How does a binder cover greasy side chains when charged ones lie right beside them? This largely helical site on a DUF1987 domain-containing protein mixes aliphatic and aromatic residues with lysines, whose long stems are nonpolar but whose tips are positive.

Target sequence: MNSLIIAETLETPEINFNSDAGILKITGRAYSSDITVFYKNLSAWLDEYINDPKDTTVELNLDYYNSVFHKLLFNFLKKCKSVLEKDKKLVIKWYYNDGDEDSIDASINYAKSLDYPIEKIELE

Starting minibinder, 66 residues: SRERRREFWMELDEQMEKLRAQLRRLRNSPDAGSPAVQSDIATVLSLLAILGDDEFIPEDAQPDDQ

The predicted pose of the binder on its target:
């Protein structure tokens, strides 16, 4: 299957999902001004990927995003857990800036709600 | 803060209303029976379910304790 690459805009993050490497990156800002197209693209790709996944690493480098996007991201990460049912590894990495306690708290909330660990990585 | 919590629920309500309006438009379309419109209907229904689910409450909906 093909990789999914969507360029960053002022309102939407960069998406770089590499199916060959099993590395799924979401970087930047997310405002949910038009969530239908964004959701449809990500969910369609992910639904195909999880049918025959690789060992998977999700990398989240989120600058600023609204609460609606948080619900979409949670649903996305929950689907990523299905790679475990295919005997593949799943690692979720959350990148944050030094002193950004709100970002760290968000990562803890995601991990608790997913019932799955999230590796917190400080940006240099 | 109370402002961030209020903004969360306002944003959620706004998106839900946009999605409901889109759903009505799709169902009333002359092409409503087509596979493409049915796919769009399914997408909007999935989004309504995700946004209406209380399984996850984002951290910015918490009280401001600063």
């Amino acid at each position: 299957m093909n990789s999914l690459i969507i360029a960053e805009t002022l309102e939407t993050p960069e998406i770089n999902f590499n199916s060959d490497a099993g590395i799924l990156k979401i970087t930047g800002r997310a405002y949910s001004s038009d969530i239908t197209v964004f959701y449809k693209n990500l969910s369609a790709w992910l639904d195909e990927y999880i049918n025959d996944p690789k060992d998977t690493t999700v990398e989240l480098n989120l600058d600023y995003y609204n609460s609606v996007f948080h619900k979409l991201l949670f649903n996305f990460l929950k689907k990523c857990k299905s790679v475990l049912e295919k005997d593949k590894k799943l690692v979720i990495k959350w990148y944050y800036n030094d002193g950004d306690e709100d970002s760290i708290d968000a990562s803890i909330n995601y991990a608790k709600s997913l019932d799955y660990p999230i590796e917190k990585i400080e940006l240099e | 803060s109370r402002e961030r919590r209020r903004e969360f629920w306002m944003e959620l309500d706004e998106q839900m209303e946009k999605l409901r309006a889109q759903l009505r438009r799709l169902r009333n379309s002359p092409d409503a029976g087509s596979p493409a419109v049915q796919s769009d209907i399914a997408t909007v229904l999935s989004l309504l379910a995700i946004l209406g689910d209380d399984e996850f409450i984002p951290e910015d909906a918490q009280p401001d304790d600063q």

All structures and binding changes here are computed, not measured. Each step alters the parent sequence, meaning the best design so far. Substituted residues always belong to the binder, and the residues they touch belong to the target.

Problem. Binder loop residue Glu59 only grazes target Asn109. With E59D introduced, what happens to binding?

Solution. Predicted binding stays put. The shorter Asp59 rests against Asn109, but this apparently adds little, and the parent sequence stands.

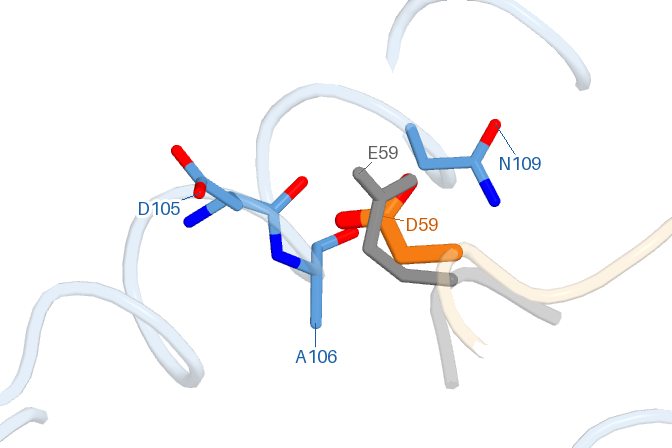
E59D near target Asp105, Ala106 and Asn109, with the old side chain gray, the new one orange and target residues blue. Here and below, any dashes link polar atoms that lie close in one sampled model; the description keeps to bonds found in a majority of the models.

Problem. Asp40, in binder helix 2, forms a salt bridge with target Lys40, while the backbone of loop residue Ile57 hydrogen-bonds to Asn109. Does D40L+I57K gain affinity?

Solution. No, predicted affinity falls sharply, and the pair is dropped. No reliable bound structure emerges. Losing an acid and adding a lysine may suit this lysine-rich site poorly, though neither change is isolated.

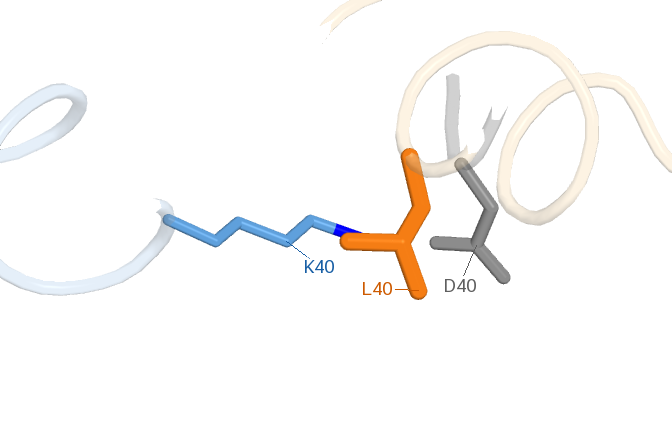
D40L overlaid on the parent pose, beside target Lys40.

Problem. Thr43, in helix 2, lies against target Tyr39 and Lys40. Does T43V make the binder stick better?

Solution. No, modelled binding stays roughly where it was, so Thr43 remains. The similarly shaped valine keeps both contacts, suggesting that the hydroxyl matters little.

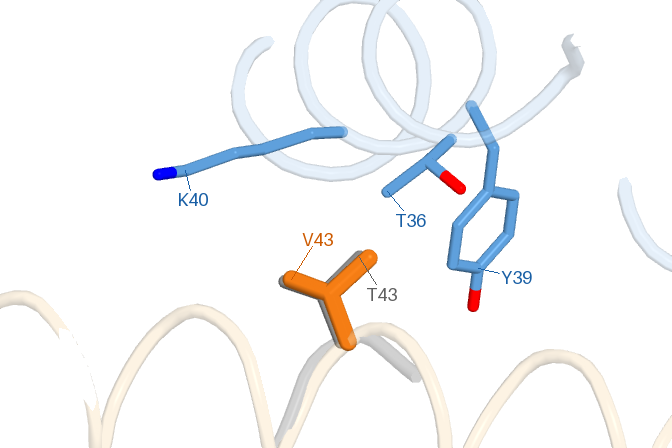
T43V with target Thr36, Tyr39 and Lys40.

Problem. Loop residue Phe56 touches target His70, Phe74, Asn109, Tyr110 and Ser113, and its backbone hydrogen-bonds to Lys71. Glu59 brushes Asn109. What is the predicted consequence of F56Y+E59K?

Solution. Negligible. Tyr56 keeps those contacts and adds a hydrogen bond to Asn109, which Lys59 scarcely reaches. The new bond may merely replace one to water. Neither substitution is kept.

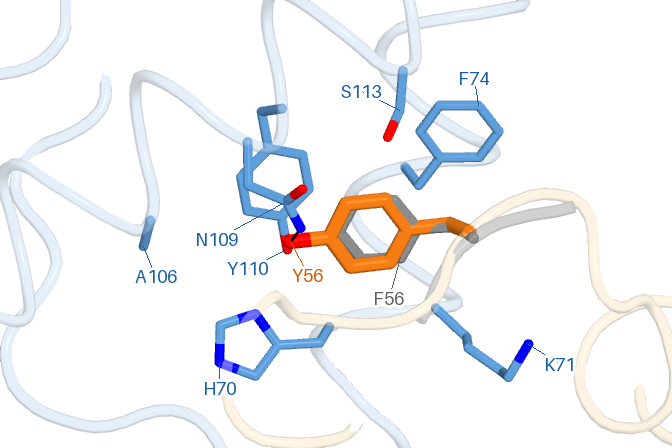
F56Y among target His70, Lys71, Phe74, Asn109, Tyr110 and Ser113.

Problem. In helix 1, Glu11 hydrogen-bonds to target Asn66 and Gln15 leans on Val68. Suppose E11K+Q15L is introduced: how would binding respond?

Solution. It is predicted to weaken greatly, and the parent sequence stands. The binder cannot be placed with confidence. Either the charge reversal or the branched leucine could be responsible.

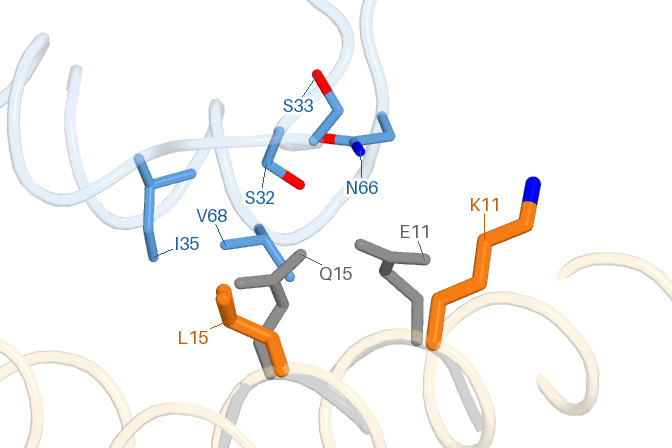
E11K+Q15L overlaid on the parent pose, near target Ser33, Ile35, Asn66 and Val68.

Problem. E11D shortens Glu11, the partner of target Asn66, while keeping its charge. Does this make a weaker binder?

Solution. Not weaker, just about equivalent in the prediction, so Glu11 stays. Asp11 only skims Asn66, Ser67 and Val68, but a new hydrogen bond from binder Gln15 to the backbone of target Ser33 may compensate.

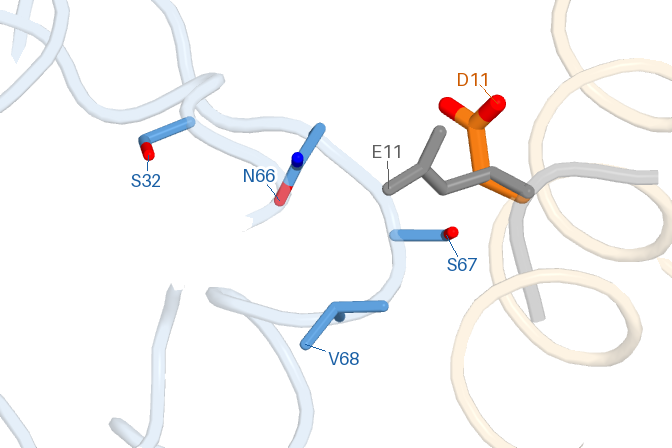
E11D with target Ser32, Asn66, Ser67 and Val68.

Problem. In helix 2, Leu47 contacts target Ile35, Thr36 and Tyr39, while Ile50 contacts Tyr39, Lys71 and Asn75. What happens to binding with L47M+I50A?

Solution. Predicted binding decreases, and the pair is discarded. The new contacts are uncertain. Alanine may leave a hollow, or flexible methionine may fit less snugly than leucine.

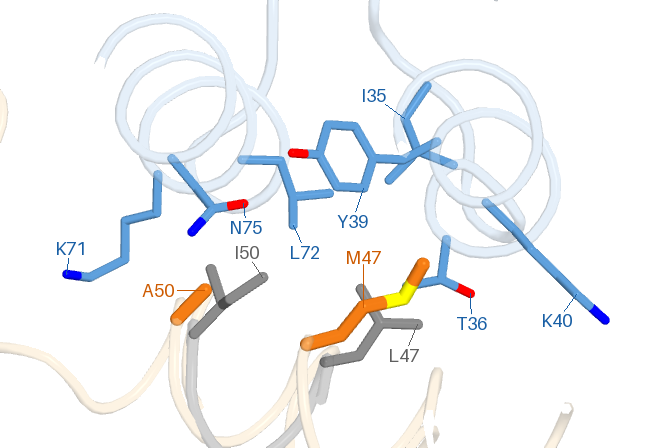
L47M+I50A with target Ile35, Thr36, Tyr39, Lys71, Leu72 and Asn75.

Problem. Ile50 sits among target Tyr39, Lys71 and Asn75. Is I50N a gain-of-affinity substitution?

Solution. No, it greatly reduces predicted affinity, so Ile50 stays. No dependable pose is found. Burying an amide against an aromatic ring and a lysine stem probably costs hydration without repaying it.

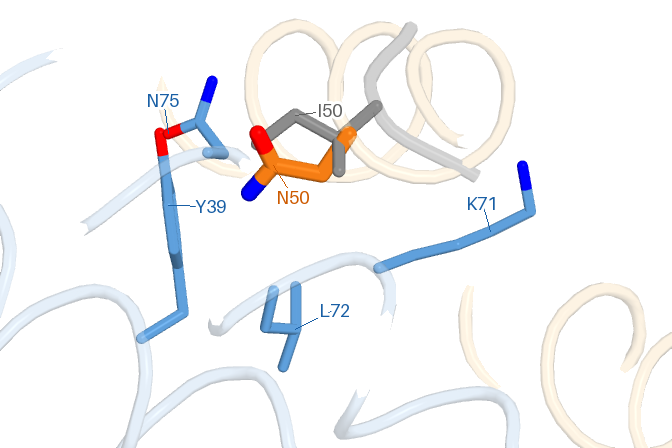
I50N overlaid on the parent pose, among target Tyr39, Lys71, Leu72 and Asn75.

Problem. F56G removes the ring that lies against target His70, Phe74, Asn109, Tyr110 and Ser113. Does the binder stick better?

Solution. Yes, predicted binding improves, and F56G enters the parent sequence. The Gly56 backbone hydrogen-bonds to His70. Binder Glu55 gains a backbone hydrogen bond to Lys71, and binder Leu12 now reaches Ser67 and Val68. Glycine's flexibility may let the binder settle in a way that outweighs the lost ring contacts.

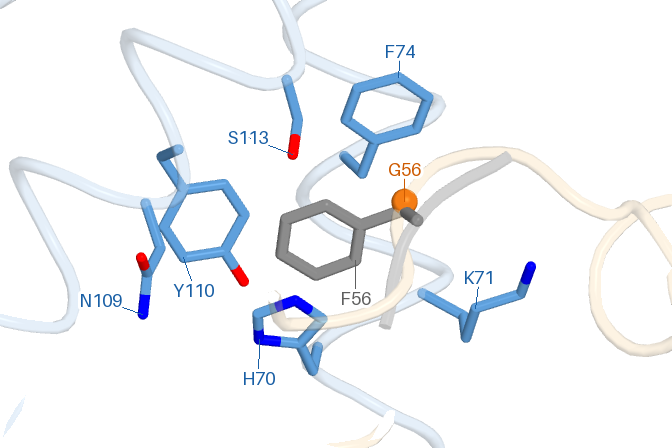
F56G with target His70, Lys71, Phe74, Asn109, Tyr110 and Ser113.

Problem. Gln15 now touches target Ile35 and Val68, and Ser46, in helix 2, touches Tyr39. What verdict describes the predicted effect of Q15M+S46D?

Solution. Improvement. Both are carried forward. Met15 spans Ser33, Ile35 and Val68, Asp46 stays against Tyr39, and binder Ile57 gains contact with Lys71. Methionine plausibly suits the nonpolar patch better than an amide does, but the credit cannot be divided.

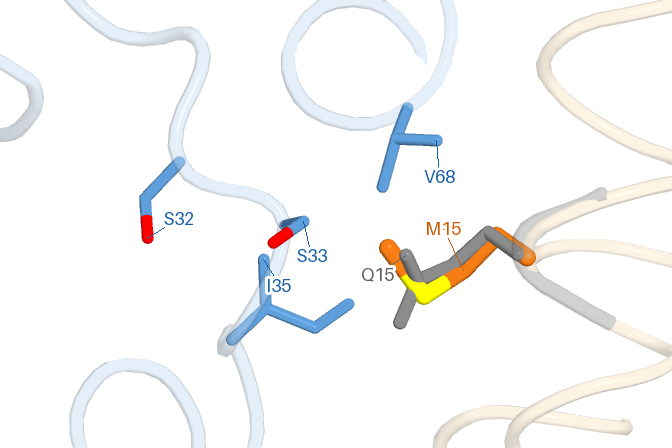
Q15M with target Ser32, Ser33, Ile35 and Val68.

Problem. Leu12 in helix 1 touches target Ser67, Val68 and Lys71, and Leu51 in helix 2 shares the last two. In the loop, Glu55 contacts Lys71 and Phe74 and pairs with Lys78, while Glu59 now pairs with Lys112. Suppose L12Y+L51M+E55Q+E59R is introduced: what would binding do?

Solution. It is expected to weaken greatly, so none is kept. Tyr12 retains only Lys71, both salt bridges vanish, and binder Glu11 loses hold of Ser67. These losses apparently outweigh the gains, which include Met51 reaching Leu72 and binder Asp53 pairing with Lys78. No single substitution can be blamed.

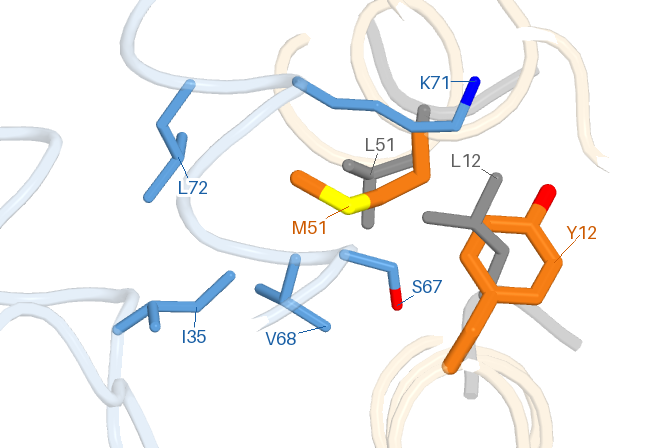
L12Y+L51M with target Ile35, Ser67, Val68, Lys71 and Leu72.

Problem. Glu17, in helix 1, has no lasting target contact, whereas Glu59 forms a salt bridge with Lys112. Does E17A+E59K make a weaker binder?

Solution. Yes, it is predicted to be weaker, and the parent sequence stands. Ala17 remains out of contact, Lys59 brings positive charge near Lys112, and binder Ile57 leaves Lys71. Repulsion in place of attraction is the likely cause. E59K was tolerated alongside F56Y, but there was then no bridge to lose.

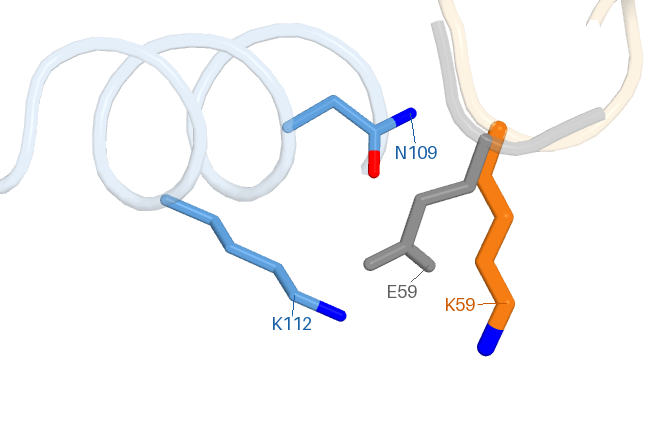
E59K with target Asn109 and Lys112.

Problem. Asp46 rests on target Tyr39. What happens to binding with D46I?

Solution. Predicted binding decreases steeply, so Asp46 stays. There is no trustworthy pose to explain why. Since serine and aspartate both serve here, isoleucine may be too bulky or too nonpolar.

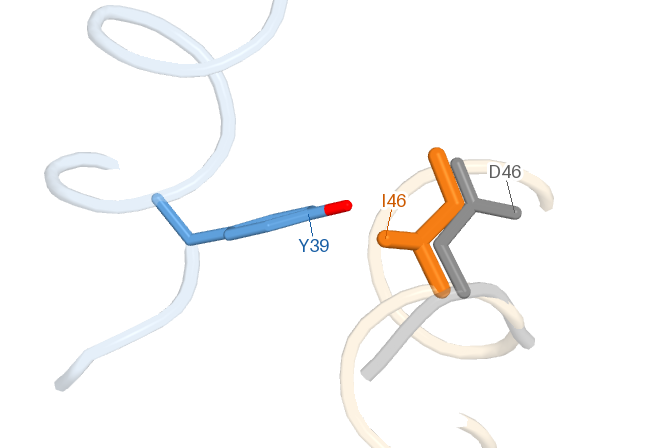
D46I overlaid on the parent pose, beside target Tyr39.

Problem. Glu11 now lies against target Ser67, hydrogen-bonding to its backbone and side chain. Is E11Q a gain-of-affinity substitution?

Solution. No, computed affinity is essentially unchanged, and Glu11 is retained. Gln11 makes the same bonds, although binder Ile57 loses touch with Lys71. Negative charge seems dispensable at position 11.

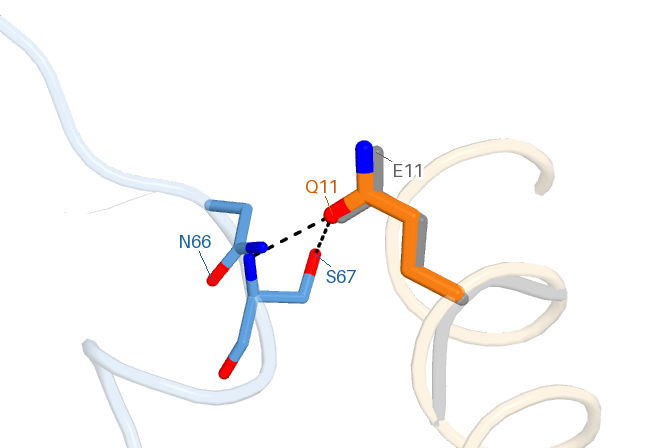
E11Q with target Asn66 and Ser67.

Problem. In the loop, the Asp53 backbone hydrogen-bonds to target Lys71, which Ile57 also touches. Binder Asp60 and Asp64 have no regular partners. Does D53S+I57L+D60Y+D64E make the binder stick better?

Solution. Yes, modelled binding improves, and all four join the parent sequence. Ser53 and Leu57 preserve the Lys71 contacts, while Tyr60 and Glu64 make no stable ones. The contacts do not explain the gain.

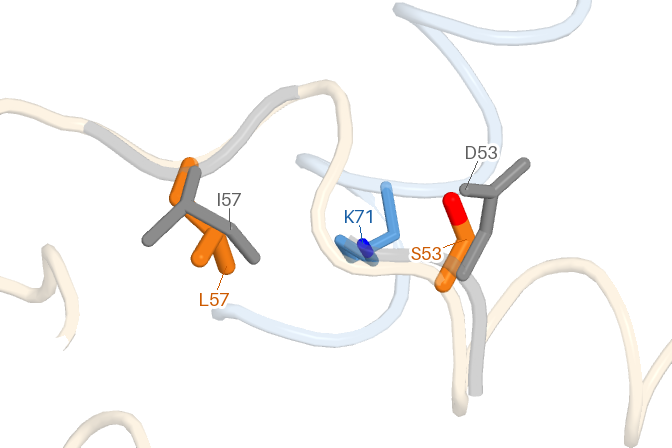
D53S+I57L beside target Lys71.

Problem. Neither Glu7 in helix 1 nor Val37 in helix 2 consistently touches the target. What is the predicted consequence of E7A+V37T?

Solution. Negligible. Ala7 and Thr37 also stay off the interface, which probably explains it. Neither is kept.

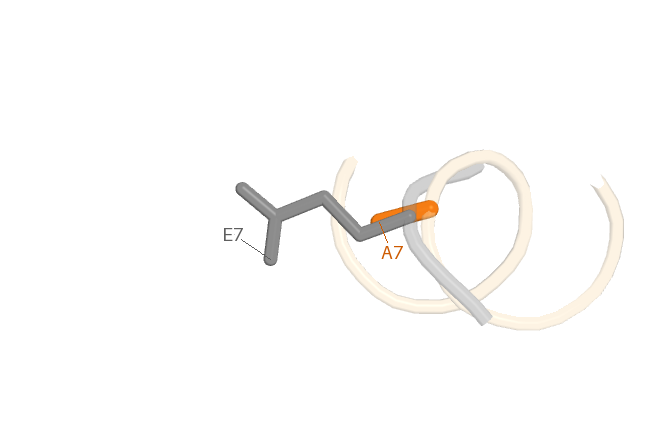
E7A, with no target residue close enough to draw.

The best design carries Q15M+S46D+D53S+F56G+I57L+D60Y+D64E. Its interface is modelled with confidence, and it is predicted to bind far better than the starting design.

Final sequence: SRERRREFWMELDEMMEKLRAQLRRLRNSPDAGSPAVQSDIATVLDLLAILGSDEGLPEYAQPEDQ

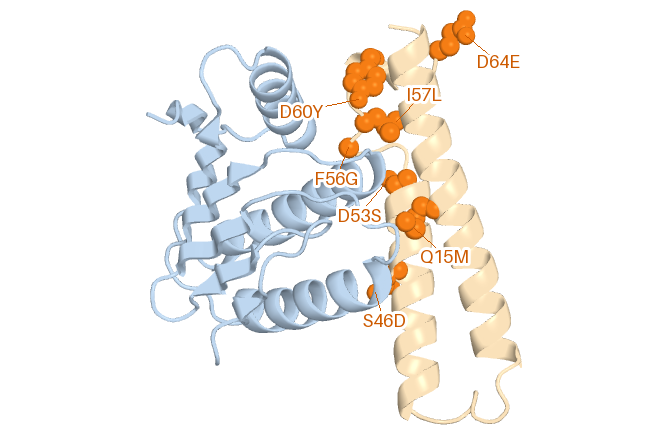
The final complex, with the target pale blue, the binder pale orange and side chains that differ from the start as orange spheres.

The predictions favor a nonpolar core of binder Leu12, Met15, Leu47, Ile50 and Leu51, covering target Ile35, Tyr39, Val68 and Lys71. Beside it, binder position 43 accepts threonine or valine, and position 46 prefers a small polar side chain.

Around the rim, they favor binder Asp40, Glu55 and Glu59 facing target Lys40, Lys78 and Lys112, respectively, with glutamate or glutamine at position 11 to hydrogen-bond with target Ser67. The binder loop does better with glycine than with an aromatic ring at 56, and holds target His70 and Lys71 through backbone hydrogen bonds. The predictions argue against asparagine at 50, isoleucine at 46, and combinations that neutralize or reverse the acids facing the target's lysines.